Nanobody variants against a peroxiredoxin surface

A binder to this site on the thioredoxin-dependent peroxiredoxin from Verrucomicrobiota faces mixed chemistry. Short strands present nonpolar side chains beside backbone groups available for hydrogen bonding, with lysines and aspartates nearby. The problem is to cover the nonpolar surface while giving partners to the polar groups that lose their water.

Target sequence: MKLPRLLALMSILSLLTGLARAEALKVGAAAPVVTAIADNGKPLNLGDVYKNNAYTLVWFYPKALTGGCTKQGCSLRDAAADLKKHGVAVVGVSNDTVELQKKFKDTNNFPFPLLADTDKKVVKAFGQNGVAFPSREAYLIDRSGKVVYHDERQTDKQAEKVLAFLASKKS

Starting nanobody (VHH): EVQLVESGGGLVQPGGSLTLSCAASGFTFSTFTMAWYRQAPGKKRELVAYIDTNGSTNYMKSVKGRFTISRDNAKNSVYLQMNSLRAEDTAVYYCAAFNDMTNTDYWGQGTLVTVSS

A model of the two together, with the target as the first chain:
């Protein structure tokens, strides 16, 4: 018993709705191009960061200077040489002020910028709507601005997972 | 040669208005995020507002609702409309341009705004 036309129609509908609605949130979608103030007090344009690097890892965290978020950031810091070797720039994002982001960066010697997304423009553009604080998700974005990997688990092993993903892509 | 030339500063009474202008030359203006910073005597330079390449804006909290940043890519210019001025707005105002693709920052020489009765 075969129903190939019904399966094809359902696949076409899913593709059309997914293309129109979910492109900014899923692997294969265009990553948001937004500007936010970084910890150094300067505006940072994510679109420029995507174009200037082979990959960009945008990691989200609920609140600066907390234990879980510190572990996440320190894990990425400790892997910074390996990430850079693969052309990966790292950008952190939370709702914290510029002053708190600078303190978080300086206290932990993070070698990457932290965005002070106080108006939630970045968080909302990445589809993390309706929460008081961003989740610990991370997005890997290629030079063309396309999302190629998404870590939904909010773990302190994000660098390890990204490096494993990039190793699986090398052919 | 790159130039950012501010104008429109001066002495104004509290509650008054000023329009600052910044004329840019020597670079591709439309690819830069444009910003206004200010520095009061004895204080650190602080961001007042920015406008990115797509026209999206951001303001420091104390000026939101009173100041408006705008850009005109045809005239290579960025503006800051300052309304309801207060003594705390007294500072040298600097135009700045940022391009993160080339890691390039340009700064103007500044224009003085004095708010005093």
């Amino acid at each position: 018993m075969k129903l190939p036309r019904l399966l094809a129609l359902m696949s076409i509908l899913s593709l059309l709705t997914g293309l129109a609605r979910a492109e900014a949130l899923k692997v294969g979608a265009a990553a948001p191009v937004v500007t936010a103030i970084a910890d150094n007090g300067k505006p940072l344009n994510l679109g420029d960061v995507y174009k200037n690097n082979a990959y960009t890892l945008v990691w989200f965290y609920p609140k600066a200077l907390t234990g879980g978020c510190t572990k996440q950031g320190c894990s990425l810091r400790d892997a910074a040489a390996d990430l850079k070797k693969h052309g990966v720039a790292v950008v952190g994002v939370s709702n914290d002020t510029v002053e708190l982001q600078k303190k978080f960066k300086d206290t932990n010697n993070f070698p990457f910028p932290l965005l002070a997304d106080t108006d939630k423009k970045v968080v909302k553009a990445f589809g993390q709507n309706g929460v008081a604080f961003p989740s610990r998700e991370a997005y890997l974005i290629d030079r063309s601005g396309k999302v190629v990997y998404h870590d939904e688990r909010q773990t302190d092993k994000q660098a390890e997972k990204v490096l494993a993903f990039l190793a699986s892509k090398k052919s | 040669e790159v130039q950012l030339v501010e104008s429109g500063g001066g002495l104004v009474q509290p509650g008054g208005s000023l329009t600052l202008s910044c004329a840019a030359s020597g670079f591709t203006f439309s690819t830069f995020t444009m910003a206004w910073y200010r520095q009061a005597p004895g204080k650190k330079r602080e961001l007042v507002a920015y406008i990115d390449t797509n026209g999206s804006t951001n303001y420091m909290k104390s000026v939101k609702g009173r100041f408006t940043i705008s850009r005109d890519n045809a005239k290579n210019s960025v503006y800051l409309q300052m309304n309801s001025l207060r003594a705390e707005d007294t500072a040298v105002y600097y135009c700045a341009a940022f391009n993160d693709m080339t890691n390039t920052d340009y700064w103007g020489q500044g224009t003085l705004v004095t708010v005093s009765s």

All structures and outcomes here are computed, and none has been checked by experiment. Numbering is sequential along each chain, not by an antibody scheme, and residues belong to the binder unless marked as the target's. Each variant is made from the incumbent, the best design so far, and compared with it.

Variant 1. M101A seems to help predicted binding. In CDR3, methionine rests against target D48 and K51, and its backbone hydrogen-bonds to target N52. Alanine keeps only the D48 contact, while the backbone of D100 takes over the hydrogen bond. A smaller side chain may let the loop settle better against this helix. M101A is carried forward.

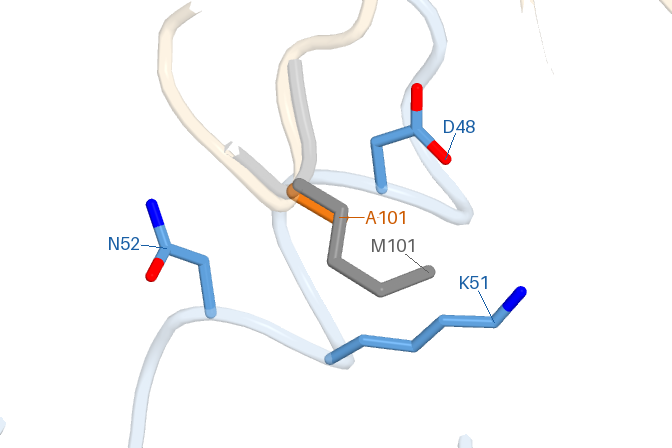
M101A beside target D48, K51 and N52, with the old side chain gray, the new one orange and target residues blue. Each close-up shows one of several predicted models, with close polar atoms joined by dashes; only those that persist from model to model count as bonds in the text.

Variant 2. Predicted binding strength for F98W is far lower than for the incumbent. F98 in CDR3 lies against target K42 and P43, whereas the tryptophan variant has no reliable pose. The larger ring may not fit there.

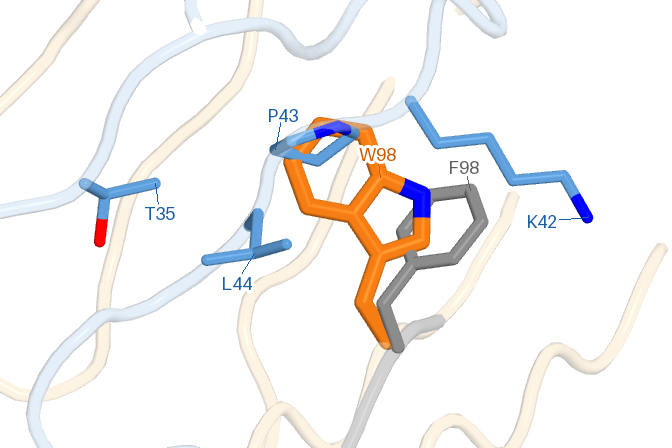
F98W overlaid on the earlier pose, with target T35, K42, P43 and L44.

Variant 3. In the F98R variant, modelled recognition of the target is much poorer. The complex becomes uncertain. Arginine removes the aromatic ring and would bring positive charge near target K42, and either could be costly.

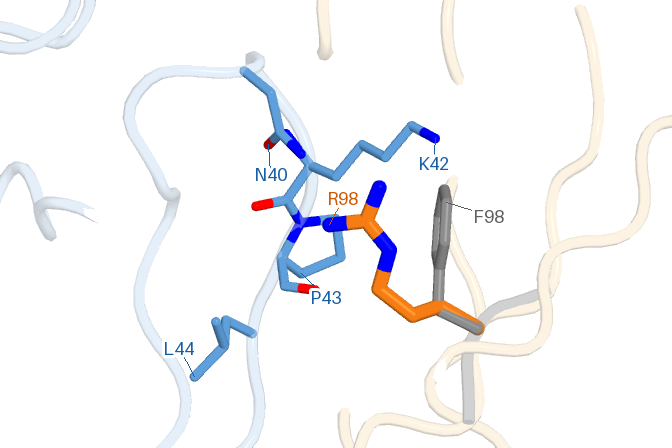
F98R overlaid on the earlier pose, with target N40, K42, P43 and L44.

Variant 4. The N58D/N103G binder is predicted to bind more weakly than the incumbent. N58 in CDR2 hydrogen-bonds to target D119. Aspartate instead forms a salt bridge with target K121 but sits near D119's like charge, which may outweigh that gain. Glycine gives up a faint CDR3 contact with target N52. Y50 gains a hydrogen bond to target K121, while the T57 and D100 backbones lose theirs to target K121 and N52, respectively.

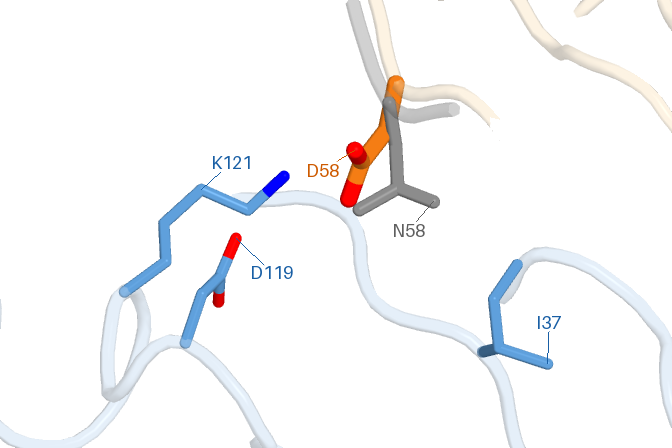
N58D with target I37, D119 and K121.

Variant 5. Once D52T/N103D is in the sequence, expected affinity is far lower. D52 in CDR2 normally touches and hydrogen-bonds to target T35, and N103 grazes target N52. With no dependable pose for the variant, neither mutation can be singled out.

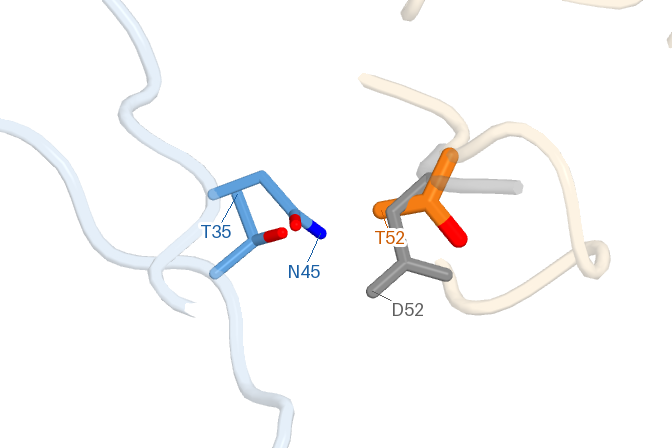
D52T with target T35 and N45.

Variant 6. Introducing D52T/N58V greatly impairs predicted binding. Threonine still touches target T35 but makes no hydrogen bond. Valine cannot replace N58's bond to target D119 and only brushes target K121, which loses its bond to the T57 backbone. The loss of these polar links across CDR2 probably explains the drop.

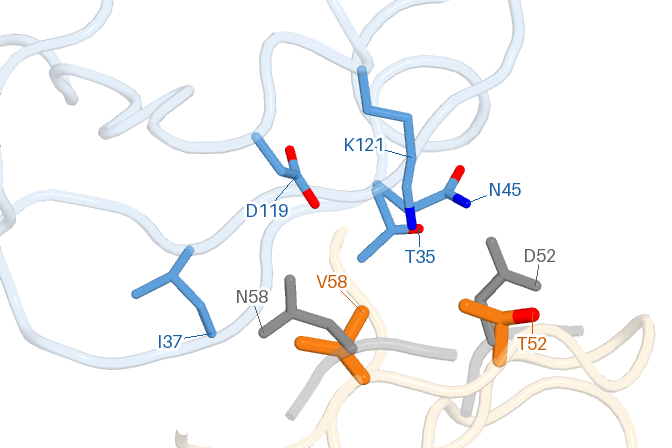
D52T/N58V with target T35, I37, N45, D119 and K121.

Variant 7. D52F/N99F seems to hurt predicted binding badly. One ring replaces the hydrogen-bonding partner of target T35, and the other a CDR3 residue that scarcely reaches target D48. Added bulk or lost polarity could be responsible, but the pose is too uncertain to tell.

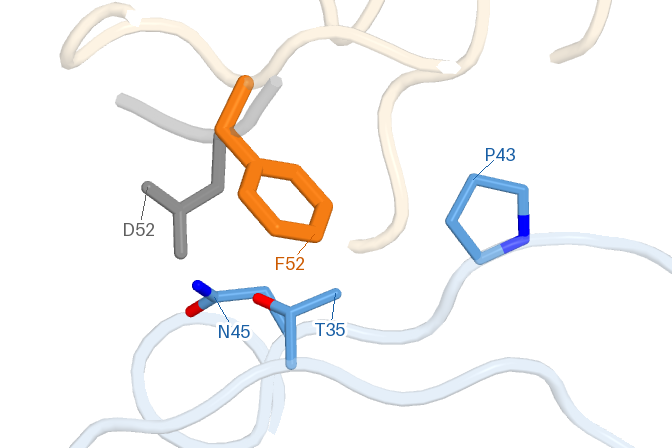
D52F with target T35, P43 and N45.

Variant 8. Computed binding strength for Y50Q/N103Q falls far below the incumbent's. Y50 in CDR2 spans target T35, I37 and P43 and hydrogen-bonds to the T35 backbone. Glutamine probably cannot cover that surface, though no credible pose emerges and the change beside target N52 may contribute.

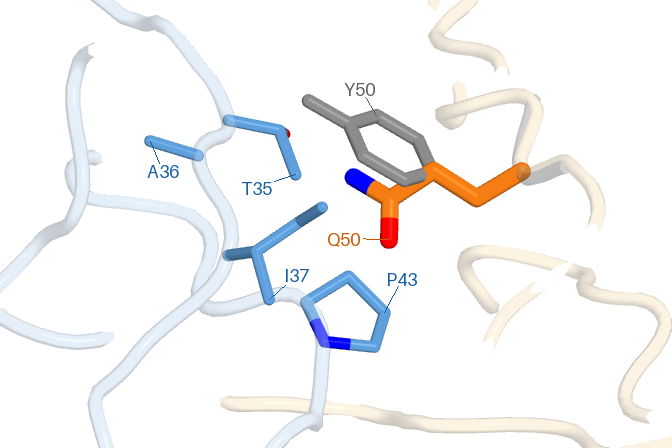
Y50Q overlaid on the earlier pose, with target T35, A36, I37 and P43.

Variant 9. With D52S/F98Y, predicted recognition is much poorer. The binder cannot be placed with confidence, although both mutations look mild. Serine may be too short to bond to target T35, and tyrosine's hydroxyl may fit poorly near target K42 and P43.

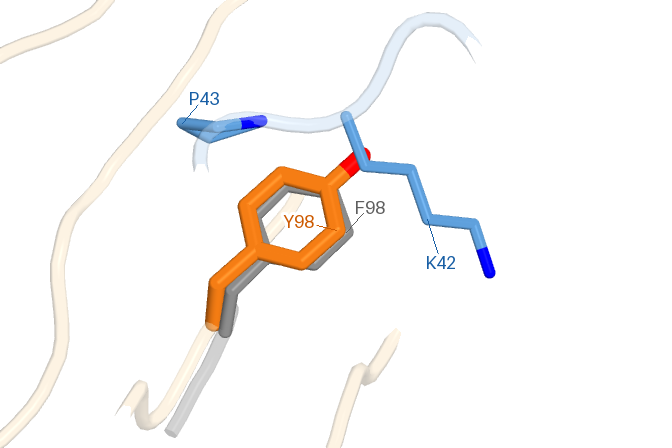
F98Y overlaid on the earlier pose, with target K42 and P43.

Variant 10. The T53S/T104S binder is predicted to bind more strongly than the incumbent. Each position sheds a methyl group. Position 53 in CDR2 loses a marginal contact with target N45, and position 104 in CDR3 has no stable contact before or after. The contacts do not explain the gain. Both mutations are carried forward.

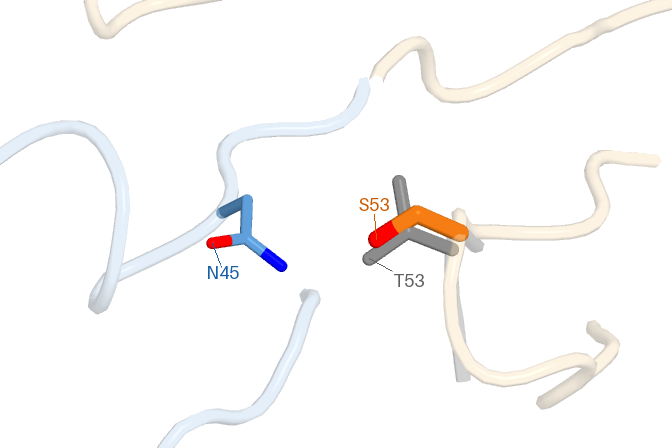
T53S with target N45.

Variant 11. With D52L/A101V in place, expected affinity is far lower. Leucine's side chain cannot hydrogen-bond to target T35, and branched valine may sit awkwardly where alanine meets target D48. There is no trustworthy pose to test either idea.

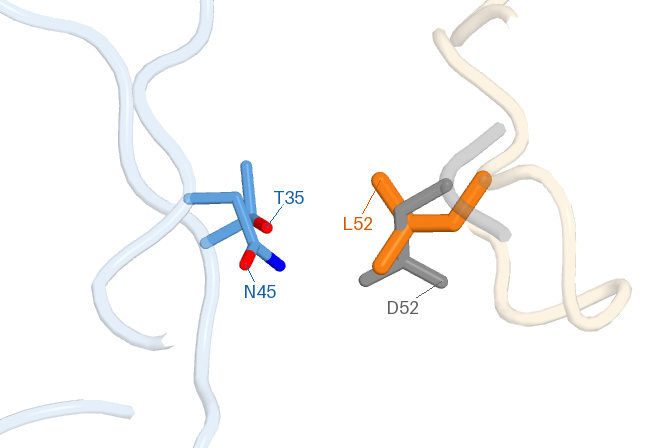
D52L with target T35 and N45.

Variant 12. N54T has essentially no effect on predicted binding. This CDR2 position loses a glancing contact with target V33, while D105 gains packing against target K42. The asparagine appears to contribute little, and the incumbent stays.

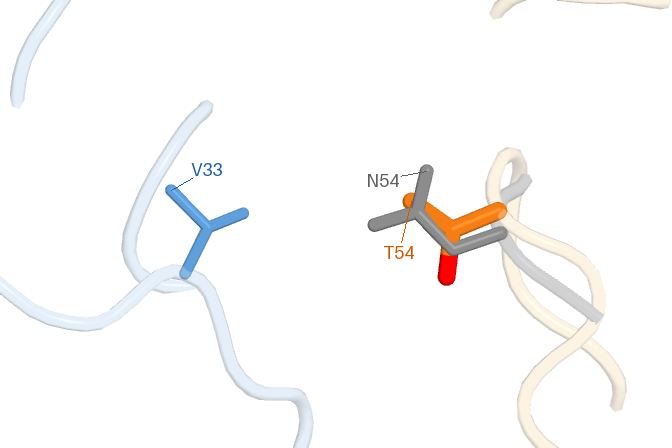
N54T with target V33.

Variant 13. Y50W/F98L seems to hurt modelled binding severely. Both rings that meet target P43 are replaced, one by a larger ring and one by a smaller aliphatic group, and no convincing pose remains. Shape may matter here beyond simple hydrophobicity.

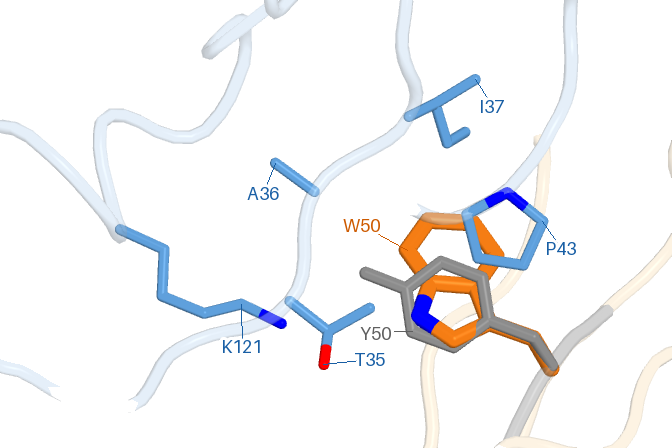
Y50W overlaid on the earlier pose, with target T35, A36, I37, P43 and K121.

Variant 14. Predicted binding strength for Y50L is far lower than for the incumbent. Leucine still meets target I37 but loses the packing against target T35 and P43 and the hydrogen bond to the strand backbone. A bond that N103 makes to target N52 in the incumbent also disappears. This lone mutation suggests that tyrosine's combination of ring and hydroxyl matters.

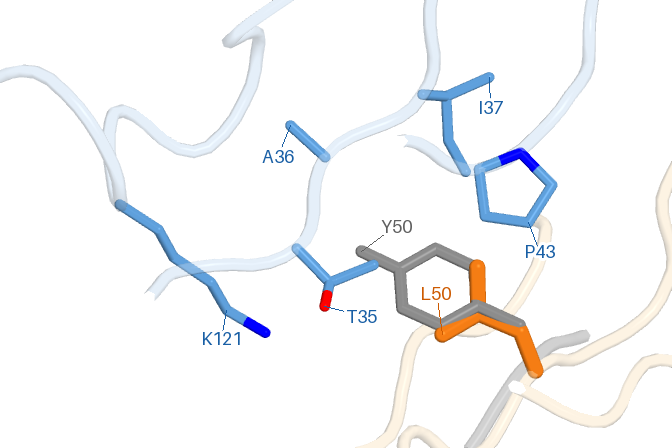
Y50L with target T35, A36, I37, P43 and K121.

Variant 15. In the N99L/D105E variant, computed recognition is poorer. Leucine, like asparagine, only skims target D48. Glutamate in CDR3 keeps aspartate's salt bridge to target K42 and adds packing against it, but N103 loses its hydrogen bond to target N52, perhaps because the loop shifts.

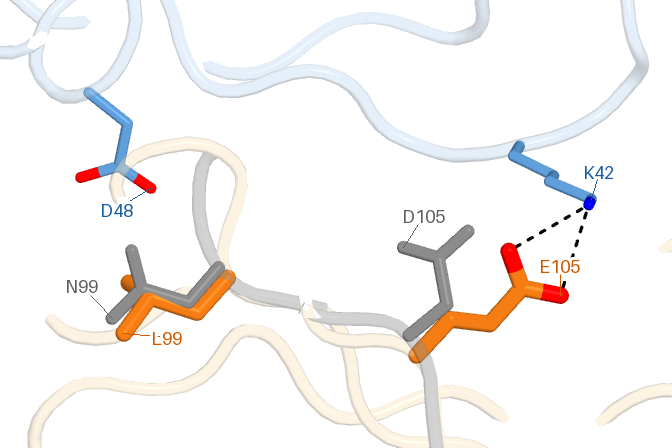
N99L/D105E with target K42 and D48.

Variant 16. The F32Y/D105E binder is predicted to bind more strongly than the incumbent. The longer glutamate again adds packing to the salt bridge with target K42, and this time N103 keeps its bond. Neither ring at position 32 in CDR1 makes a lasting target contact. This points to N99L as the likely liability in variant 15, although neither F32Y nor D105E is tested alone. Both are carried forward.

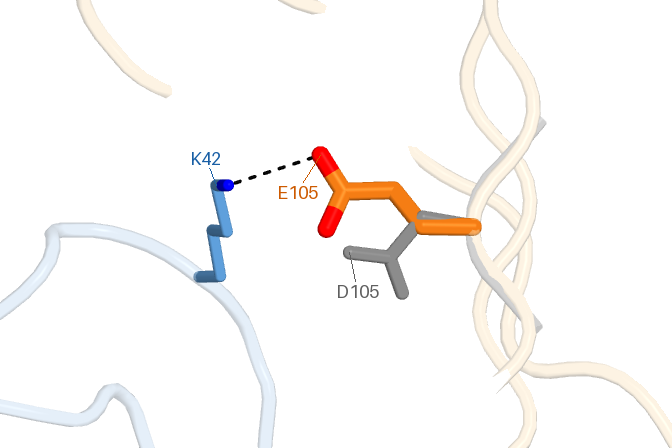
D105E with target K42.

Variant 17. Once Y50R/D100N is present, expected affinity is far lower. Arginine removes the ring covering target T35, I37 and P43. Asparagine would ease the charge repulsion between D100 and target D48, but without a reliable pose its own effect is unknown.

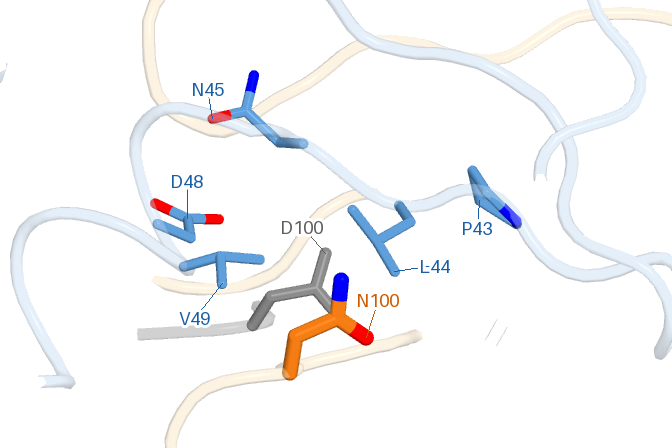
D100N with target P43, L44, N45, D48 and V49.

Variant 18. Introducing D52L/D100T impairs predicted binding. Leucine touches target T35 without aspartate's hydrogen bond. Threonine keeps the bond to the target N45 backbone and packs against target N45 and D48 rather than L44 and D48, while A101 takes over the backbone bonds to target D48 and N52. Y50 loses contact with target P43, and N103 its bond to target N52. These losses apparently outweigh removing the like charge near target D48.

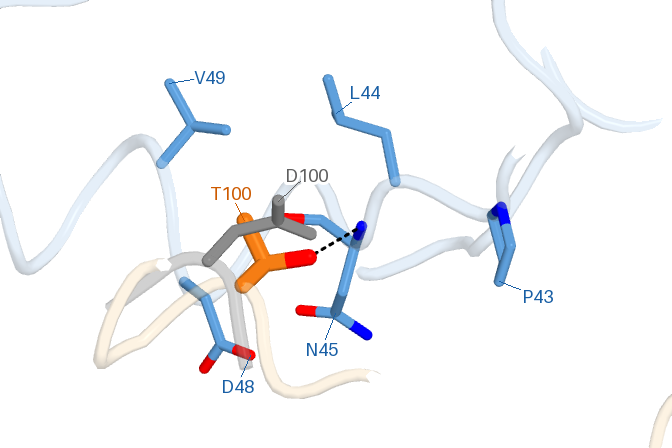
D100T with target P43, L44, N45, D48 and V49.

The best design is variant 16, which carries F32Y/T53S/M101A/T104S/D105E and is predicted to bind far better than the start.

Final sequence: EVQLVESGGGLVQPGGSLTLSCAASGFTFSTYTMAWYRQAPGKKRELVAYIDSNGSTNYMKSVKGRFTISRDNAKNSVYLQMNSLRAEDTAVYYCAAFNDATNSEYWGQGTLVTVSS

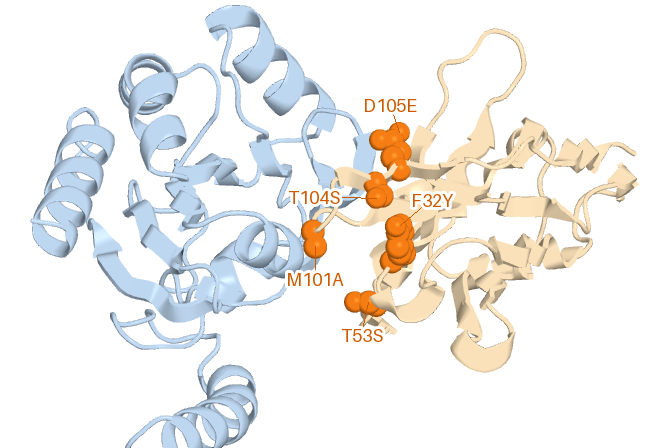
The whole final complex, with the target pale blue, the binder pale orange and side chains that differ from the start as orange spheres.

The predictions favor an aromatic core on the target's strands: tyrosine at 50 to cover target T35, I37 and P43 and bond to the backbone, and phenylalanine at 98 against target K42 and P43. Every variant that replaces either fares far worse. T33, Y37 and L47 also meet these strands but are not varied.

Around that core, the predictions favor matched polar partners: D52 for target T35, N58 for target D119, N103 for target N52, and an acid at 105 for target K42. The evidence for these comes from paired mutations, so it is less direct. Along the helix, D100 supplies packing and hydrogen bonds despite the nearby like charge, and a small alanine at 101 does better than methionine. The changes to avoid are resizing the core rings or swapping them for charged groups, stripping hydrogen bonds from CDR2, and probably placing an acid beside target D119 or a bulky hydrophobic residue at 99.